Researcher: The target is a 4'-phosphopantetheinyl transferase domain-containing protein: MTHCPGLRAAAVASSSAFGGIGIDAEPHEVLPPEAVELILLPAEQQAVAQLEAEDPSIAWHKLIFSAKESVFKTWFPLARKWLDFLECEITIDQQARTFSAHLLRTDTLHQGVDLSQITGTWMAEGPVGQGLLATAITVRSN

The starting minibinder is: SEILAEVDFEVNGQDYTLFVLIIDDDGEPVAVVLDDDGNIKAMQVVPDKSTVTVPFRDDDGDDVTVTVTF

Co-folded model of the target and the binder:
């Protein structure tokens, strides 16, 4: 199809169908204990204890770190402002392989995109020490 | 991690995006496949970023492979 889809040409070239995209990949490794309080909120630390009880093969602290990296990568191109780890609360849905991010700020509308509540997806592969973690966020433009 | 490449492709009428990422300057690149809803379909270390081959399960449940040459 030679004139197949201006669709492909227009939508694909810039991710222009999305207001933003944030993606992060990490080694599947245990987040250093000294980093936990710098990166995870108390509620997230509590949630990880339950996630670990249900599936100890996943480095859940590191997954939350990766999710916050994806949030920042979505946020910064739009907001052009710093976002601290502790200004973002991640909630993981283990069964759906999704996460939600709630920004603990009031200045979350940028370039027509409201970043106060963000949904993303995640994947973990391999055992701790030998695998990968990834998180991804896609947001729509208004 | 940092995006080195982003390539859109289609399998069985469904749109996907292949990302090639670098975690650090010394590391091997990582390939990640997303569907058009943002679901991660596959990820793997890729030893040669000039030709990237990623097997994944498409949205219909079929096993497929994408190959991209840079």
């Amino acid at each position: 199809m030679t004139h197949c889809p201006g669709l492909r040409a227009a939508a694909v070239a810039s991710s222009s169908a999305f207001g933003g995209i944030g993606i992060d990949a990490e080694p599947h490794e245990v987040l250093p204990p000294e980093a936990v309080e710098l990166i995870l909120l108390p509620a997230e630390q509590q949630a990880v204890a339950q996630l670990e009880a249900e599936d100890p093969s996943i480095a859940w602290h590191k997954l939350i770190f990766s999710a916050k990296e994806s949030v920042f990568k979505t946020w910064f191109p739009l907001a052009r402002k710093w976002l601290d780890f502790l200004e973002c609360e991640i909630t993981i849905d283990q069964q759906a392989r999704t996460f939600s991010a709630h920004l603990l700020r009031t200045d979350t509308l940028h370039q027509g995109v409201d970043l106060s509540q963000i949904t993303g997806t995640w994947m973990a592969e391999g055992p701790v020490g030998q695998g990968l973690l990834a998180t991804a966020i896609t947001v729509r433009s208004n | 991690s940092e995006i080195l490449a982003e390539v859109d492709f289609e399998v069985n009428g469904q749109d996907y995006t292949l990302f090639v990422l670098i975690i650090d300057d010394d590391g091997e690149p990582v390939a990640v496949v997303l569907d058009d809803d943002g679901n991660i379909k596959a990820m793997q270390v890729v030893p040669d970023k000039s030709t990237v081959t990623v097997p994944f399960r498409d949205d219909d449940g079929d096993d497929v492979t994408v190959t991209v040459t840079f």

Where do they meet?

Modeller: The binder's sheet covers a largely hydrophobic patch including target Ile21, Ile23, Met123, Leu132 and Ala134. Binder Ile40 reaches this patch from a loop, while binder Ser1 hydrogen-bonds to target Asp24, Lys73 and the Ala25 backbone. All structures and binding changes here are computed predictions, not laboratory measurements.

Researcher: What does S1P/V32R/G38T do to the binder?

Modeller: It is predicted to destabilize the complex severely, leaving no reliable pose. Proline lacks serine's hydroxyl, arginine puts charge where valine meets target Ile23, and threonine may strain the loop bonded to target Thr121. Any could be responsible.

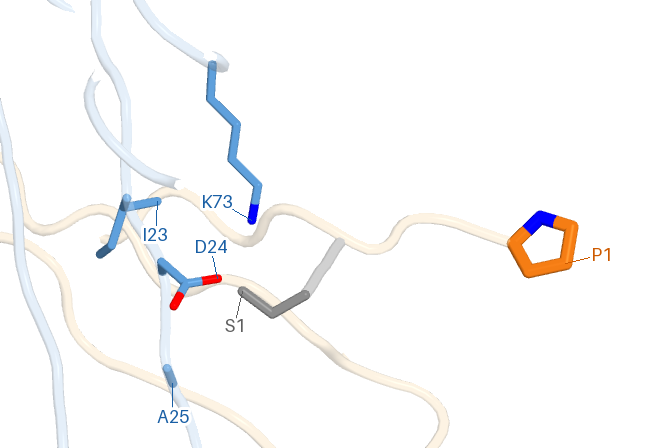
S1P overlaid on the earlier pose, with the old side chain gray, the new orange, and target Ile23, Asp24, Ala25 and Lys73 blue. Only one of the repeated predictions is pictured each time, with dashes for its possible hydrogen bonds; only those that persist from model to model count as bonds in the text.

Researcher: And E6D/I23L/L34F/D37E?

Modeller: This variant is predicted to bind worse. Binder Leu23 keeps isoleucine's partners, Asp6 hydrogen-bonds to target Ser16, and Phe34 reaches target Ile21. The pose shifts, but these contacts don't explain the loss.

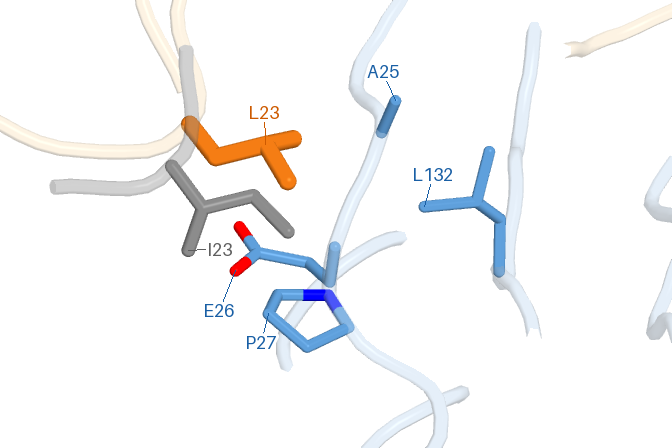
I23L beside target Ala25, Glu26 and Pro27.

Researcher: What about S1N/L21K/V30L/A42Q?

Modeller: Predicted binding is far worse, and the binder's placement becomes uncertain. Plausibly, lysine on strand 2 is costly to bury against target Ile23 and Ala25, or asparagine cannot reproduce serine's hydrogen bonds.

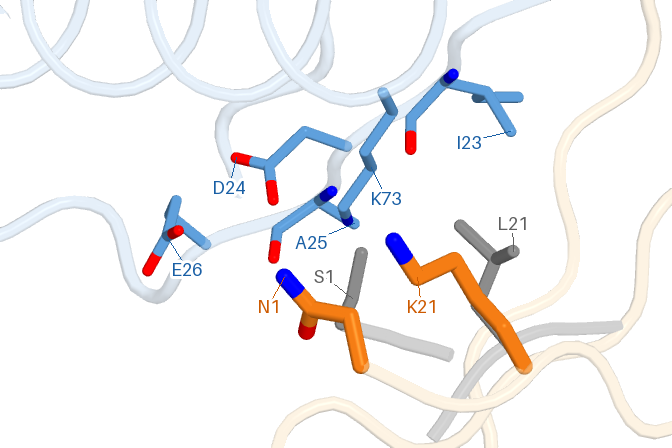
S1N/L21K overlaid on the earlier pose, near target Ile23, Asp24 and Lys73.

Researcher: How does D8M/F19I/L21K/K41W fare?

Modeller: It is predicted to destabilize the complex greatly. Binder Lys21 only grazes target Ile23, where leucine sits snugly, and in the shifted pose Ser1 loses its bonds to target Asp24 and Ala25. Charge at position 21 is again suspect, though never tested alone.

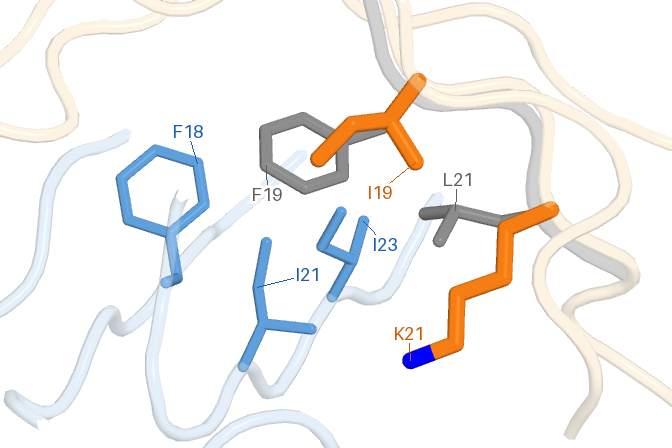
F19I/L21K near target Phe18, Ile21 and Ile23, with the old binder superimposed.

Researcher: And L21I/I23N/L34F?

Modeller: It is predicted to bind worse. Binder Asn23 trades packing along target Ala25, Glu26 and Pro27 for a hydrogen bond to the Ala25 backbone. The binder moves, and its Ser1 again releases target Asp24 and Ala25, so the new bond may be poor compensation.

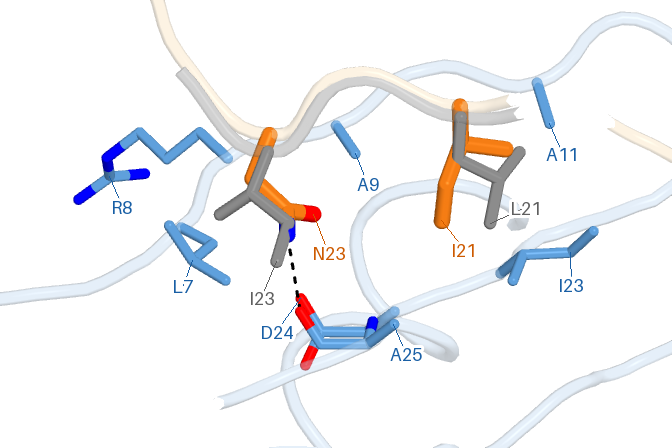
L21I/I23N near target Ile23, Asp24 and Ala25, with the old binder superimposed.

Researcher: What happens with Q44K/D62N?

Modeller: The pair is predicted to stabilize the complex, and this becomes the working design. Binder residue 44 still only brushes target Leu132, and residue 62 has no lasting partner. Both substitutions make an acidic binder less negative, but the contacts offer no explanation.

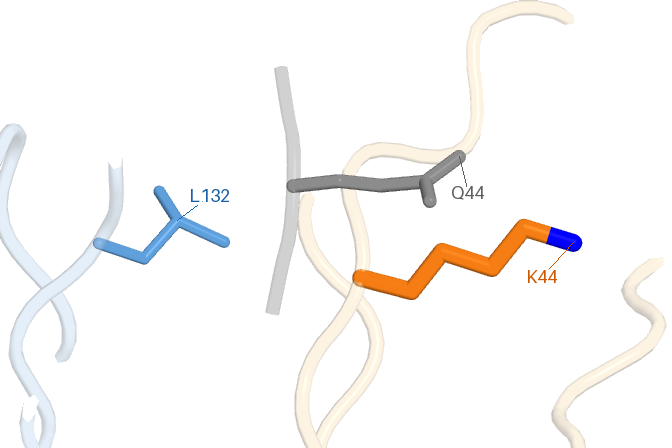
Q44K beside target Leu132.

Researcher: And V30N/D35G/I40R?

Modeller: Much worse binding is predicted, with no dependable pose. Binder Ile40 normally nestles against target Trp122, Met123 and Ala134 through Ala136, probably a poor home for arginine. Asparagine likewise replaces a hydrophobic partner of target Leu132.

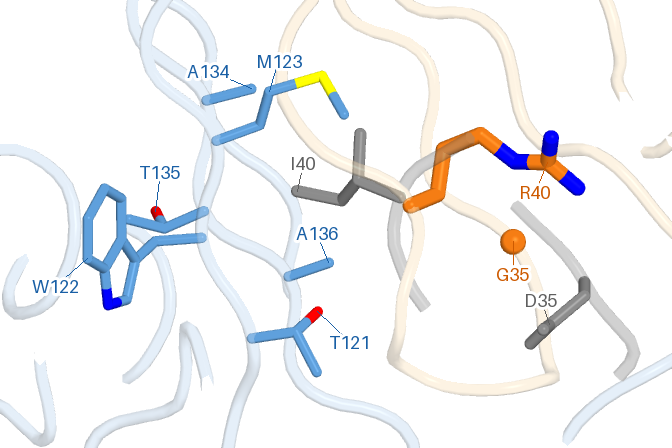
I40R/D35G overlaid on the earlier pose, near target Trp122, Met123 and Ala136.

Researcher: What about N12D/M43V/V45E/F70N?

Modeller: Predicted binding is about the same, so the working design stays. On binder strand 4, Val43 retains target Met123, Leu132 and Ala134, while Glu45 largely lets go of that leucine. Binder Val32 gains target Ala134 as the pose shifts, perhaps compensating.

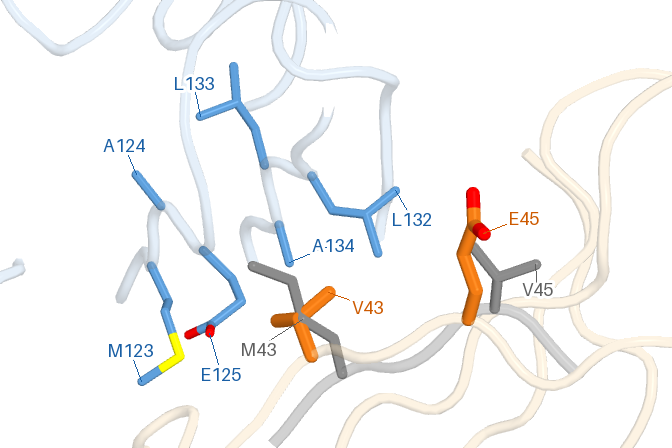
M43V/V45E beside target Met123, Leu132 and Ala134.

Researcher: How does I3L/D8P/K41L fare?

Modeller: It is predicted to bind better and is carried forward. On binder strand 1, Pro8 rests against target Ala17, and Glu6 hydrogen-bonds to that alanine's backbone. Binder Phe19 gains target Phe18, though Leu3 loosens from target Ile23. This reseating may help, but no single substitution can be credited.

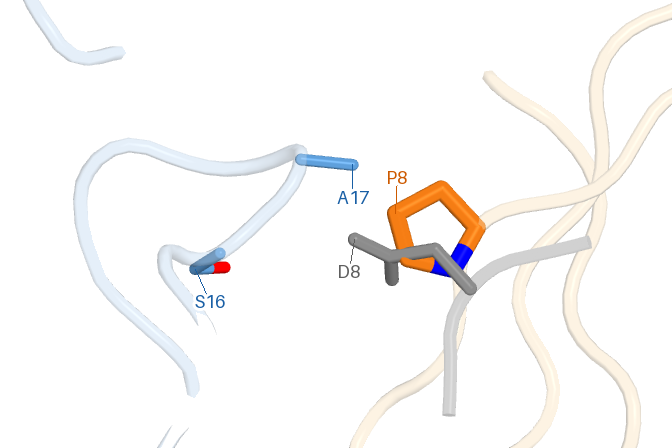
D8P beside target Ser16 and Ala17.

Researcher: And L4I/V20I/D25N/K44M?

Modeller: These are predicted to destabilize the complex. Binder residues 20 and 29 lose their packing against target Leu7, and Pro8 leaves target Ala17. Even conservative substitutions may unsettle this part of the interface.

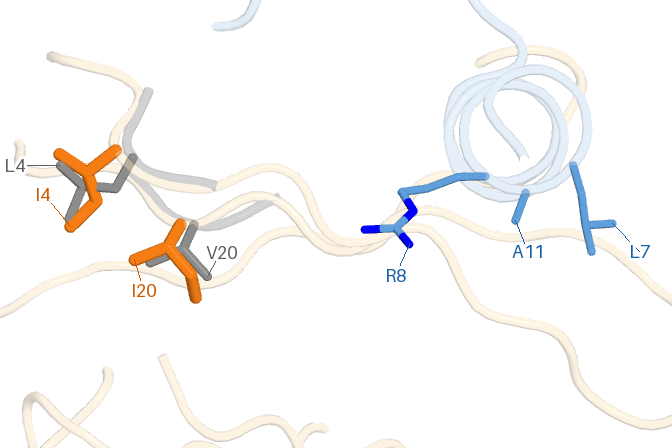
L4I/V20I with target Leu7, Arg8 and Ala11.

Researcher: What does E2V/D24E/D26T/M43V do?

Modeller: It is predicted to stabilize the complex, giving a new working design. Binder Val43 covers less than methionine but keeps target Met123, Glu125, Leu132 and Ala134. Binder Leu34 regains target Ala136, while the contacts with target Ala17 disappear. The shifted fit or reduced negative charge could contribute.

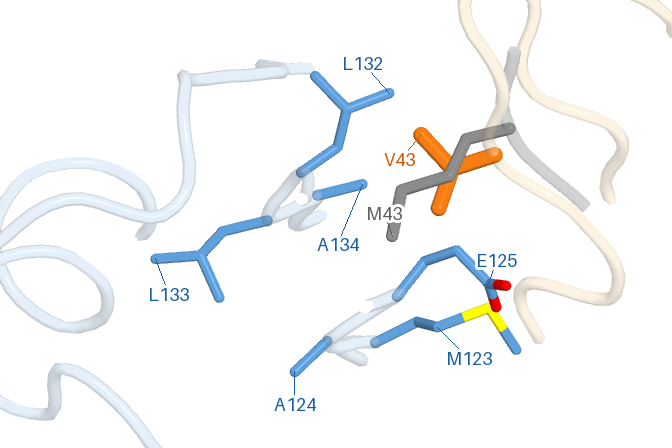
M43V against target Met123, Glu125, Leu132 and Ala134.

Researcher: And A5S/E28Q?

Modeller: Predicted stability is essentially unchanged, and the pair is not kept. Neither binder position steadily touches the target, before or after.

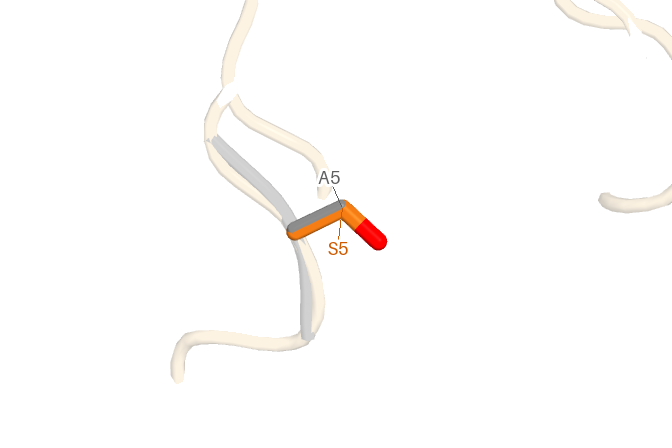
A5S with the old binder superimposed and no target residue nearby.

Researcher: What about E28Q/V52I?

Modeller: Predicted binding again holds level, so neither is adopted. Both lie off the interface. Binder Glu6 recovers contacts with target Ser16 and Ala17 without evident benefit, suggesting these are secondary.

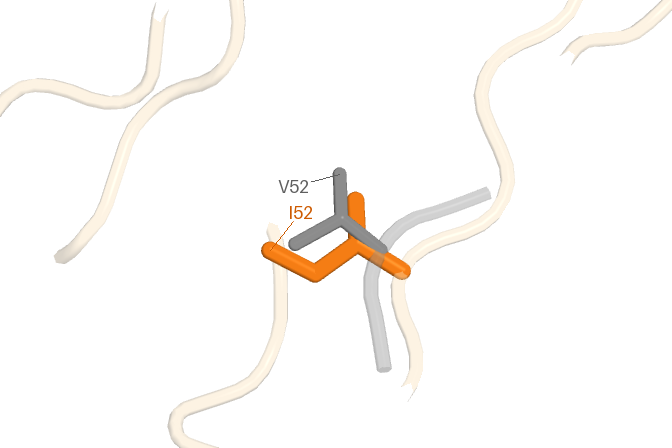
V52I with the old binder superimposed and no target residue within range.

Researcher: How does I23L/I40M/A42I fare?

Modeller: The variant is predicted to bind worse. Binder Met40 keeps isoleucine's partners, but Ile42 takes over target Met123, Glu125 and Leu132 from binder Val43. Enlarging the alanine seems to reposition strand 4, displacing existing packing.

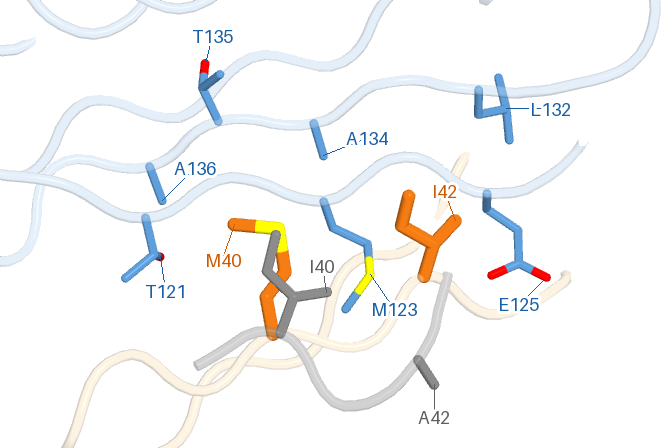
I40M/A42I near target Met123, Leu132 and Ala134, with the old binder superimposed.

Researcher: And S1M/V30I/D37Y?

Modeller: That combination is predicted to destabilize the complex. Binder Met1 still touches target Ala25 but loses all of serine's hydrogen bonds. The other substitutions leave their contacts unchanged, making those bonds the likeliest cause.

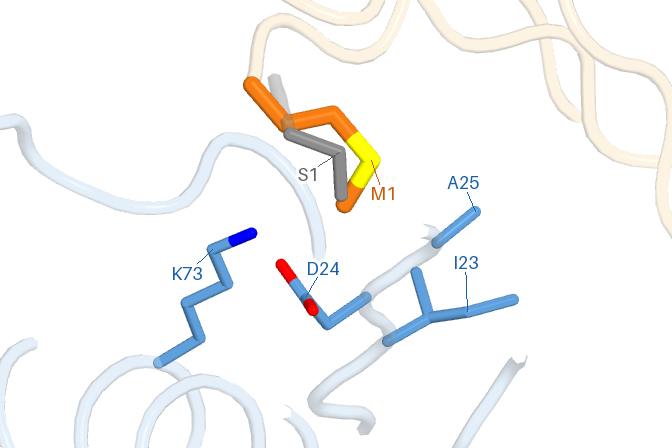
S1M beside target Asp24, Ala25 and Lys73.

Researcher: What happens with V32W/N39Q/V43M?

Modeller: It is predicted to bind far worse. Binder Trp32, on strand 3, touches more of the target than valine, but the pose shifts, pulling Leu34 off target Ala136 and Val45 off target Leu132. Since earlier working designs accommodate Met43, tryptophan's bulk is the stronger suspect.

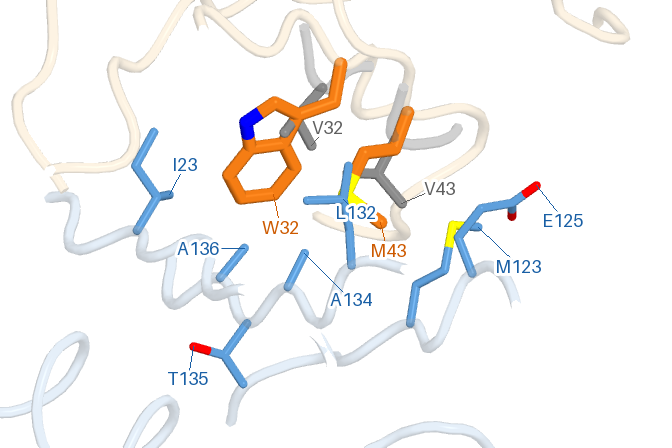
V32W/V43M against target Ile23, Met123, Leu132 and Ala136.

Researcher: And L4Y/I23M/V43L?

Modeller: No real change in binding is predicted, and the working design stands. Binder Met23 adds target Ala25 and Glu26, Leu43 adds target Leu133, and Tyr4 has no steady partner. Positions 23 and 43 appear to tolerate some hydrophobic variation.

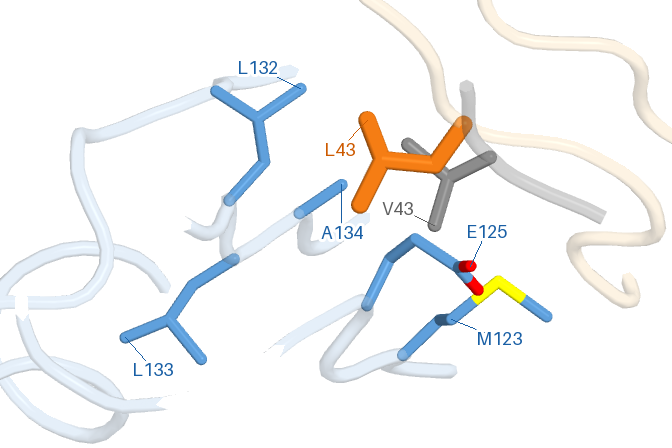
V43L against target Met123, Leu132, Leu133 and Ala134.

Researcher: Which design is best overall?

Modeller: The one combining Q44K/D62N, I3L/D8P/K41L and E2V/D24E/D26T/M43V, predicted to bind far better than the start: SVLLAEVPFEVNGQDYTLFVLIIEDTGEPVAVVLDDDGNILAVKVVPDKSTVTVPFRDDDGNDVTVTVTF

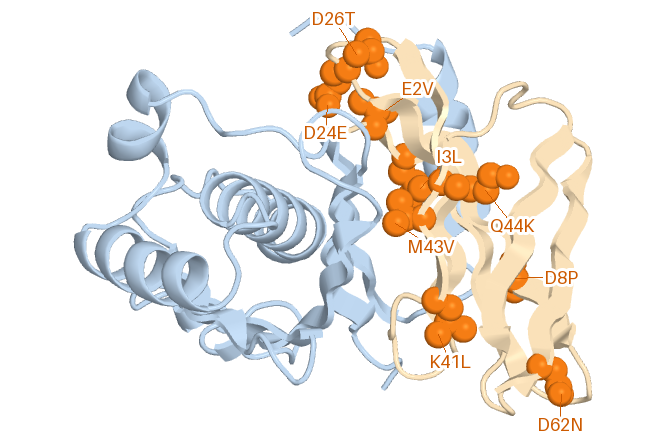
The final complex, with the target pale blue, the binder pale orange and substituted side chains as orange spheres.

Researcher: What does this target want from a binder?

Modeller: The predictions favor a polar anchor beside a closely fitting hydrophobic sheet. Keep binder Ser1 for its hydrogen bonds to target Asp24, Ala25 and Lys73. Binder Phe19, Leu21 and Val32 cover target Ile23, and a nonpolar residue at binder position 23 meets target Pro27. Binder Gly38 bonds through its backbone to target Thr121, while Ile40 and an aliphatic residue at 43 cover target Met123 and Ala134. Binder Val30 and Val45 flank target Leu132, and Leu34 meets target Ala136.

They disfavor replacing Ser1, placing positive charge at binder positions 21, 32 or 40, and adding bulk at 32, 34 or 42. Because the substitutions come in groups, these preferences are inferences, but touching more of this target does not by itself improve predicted binding.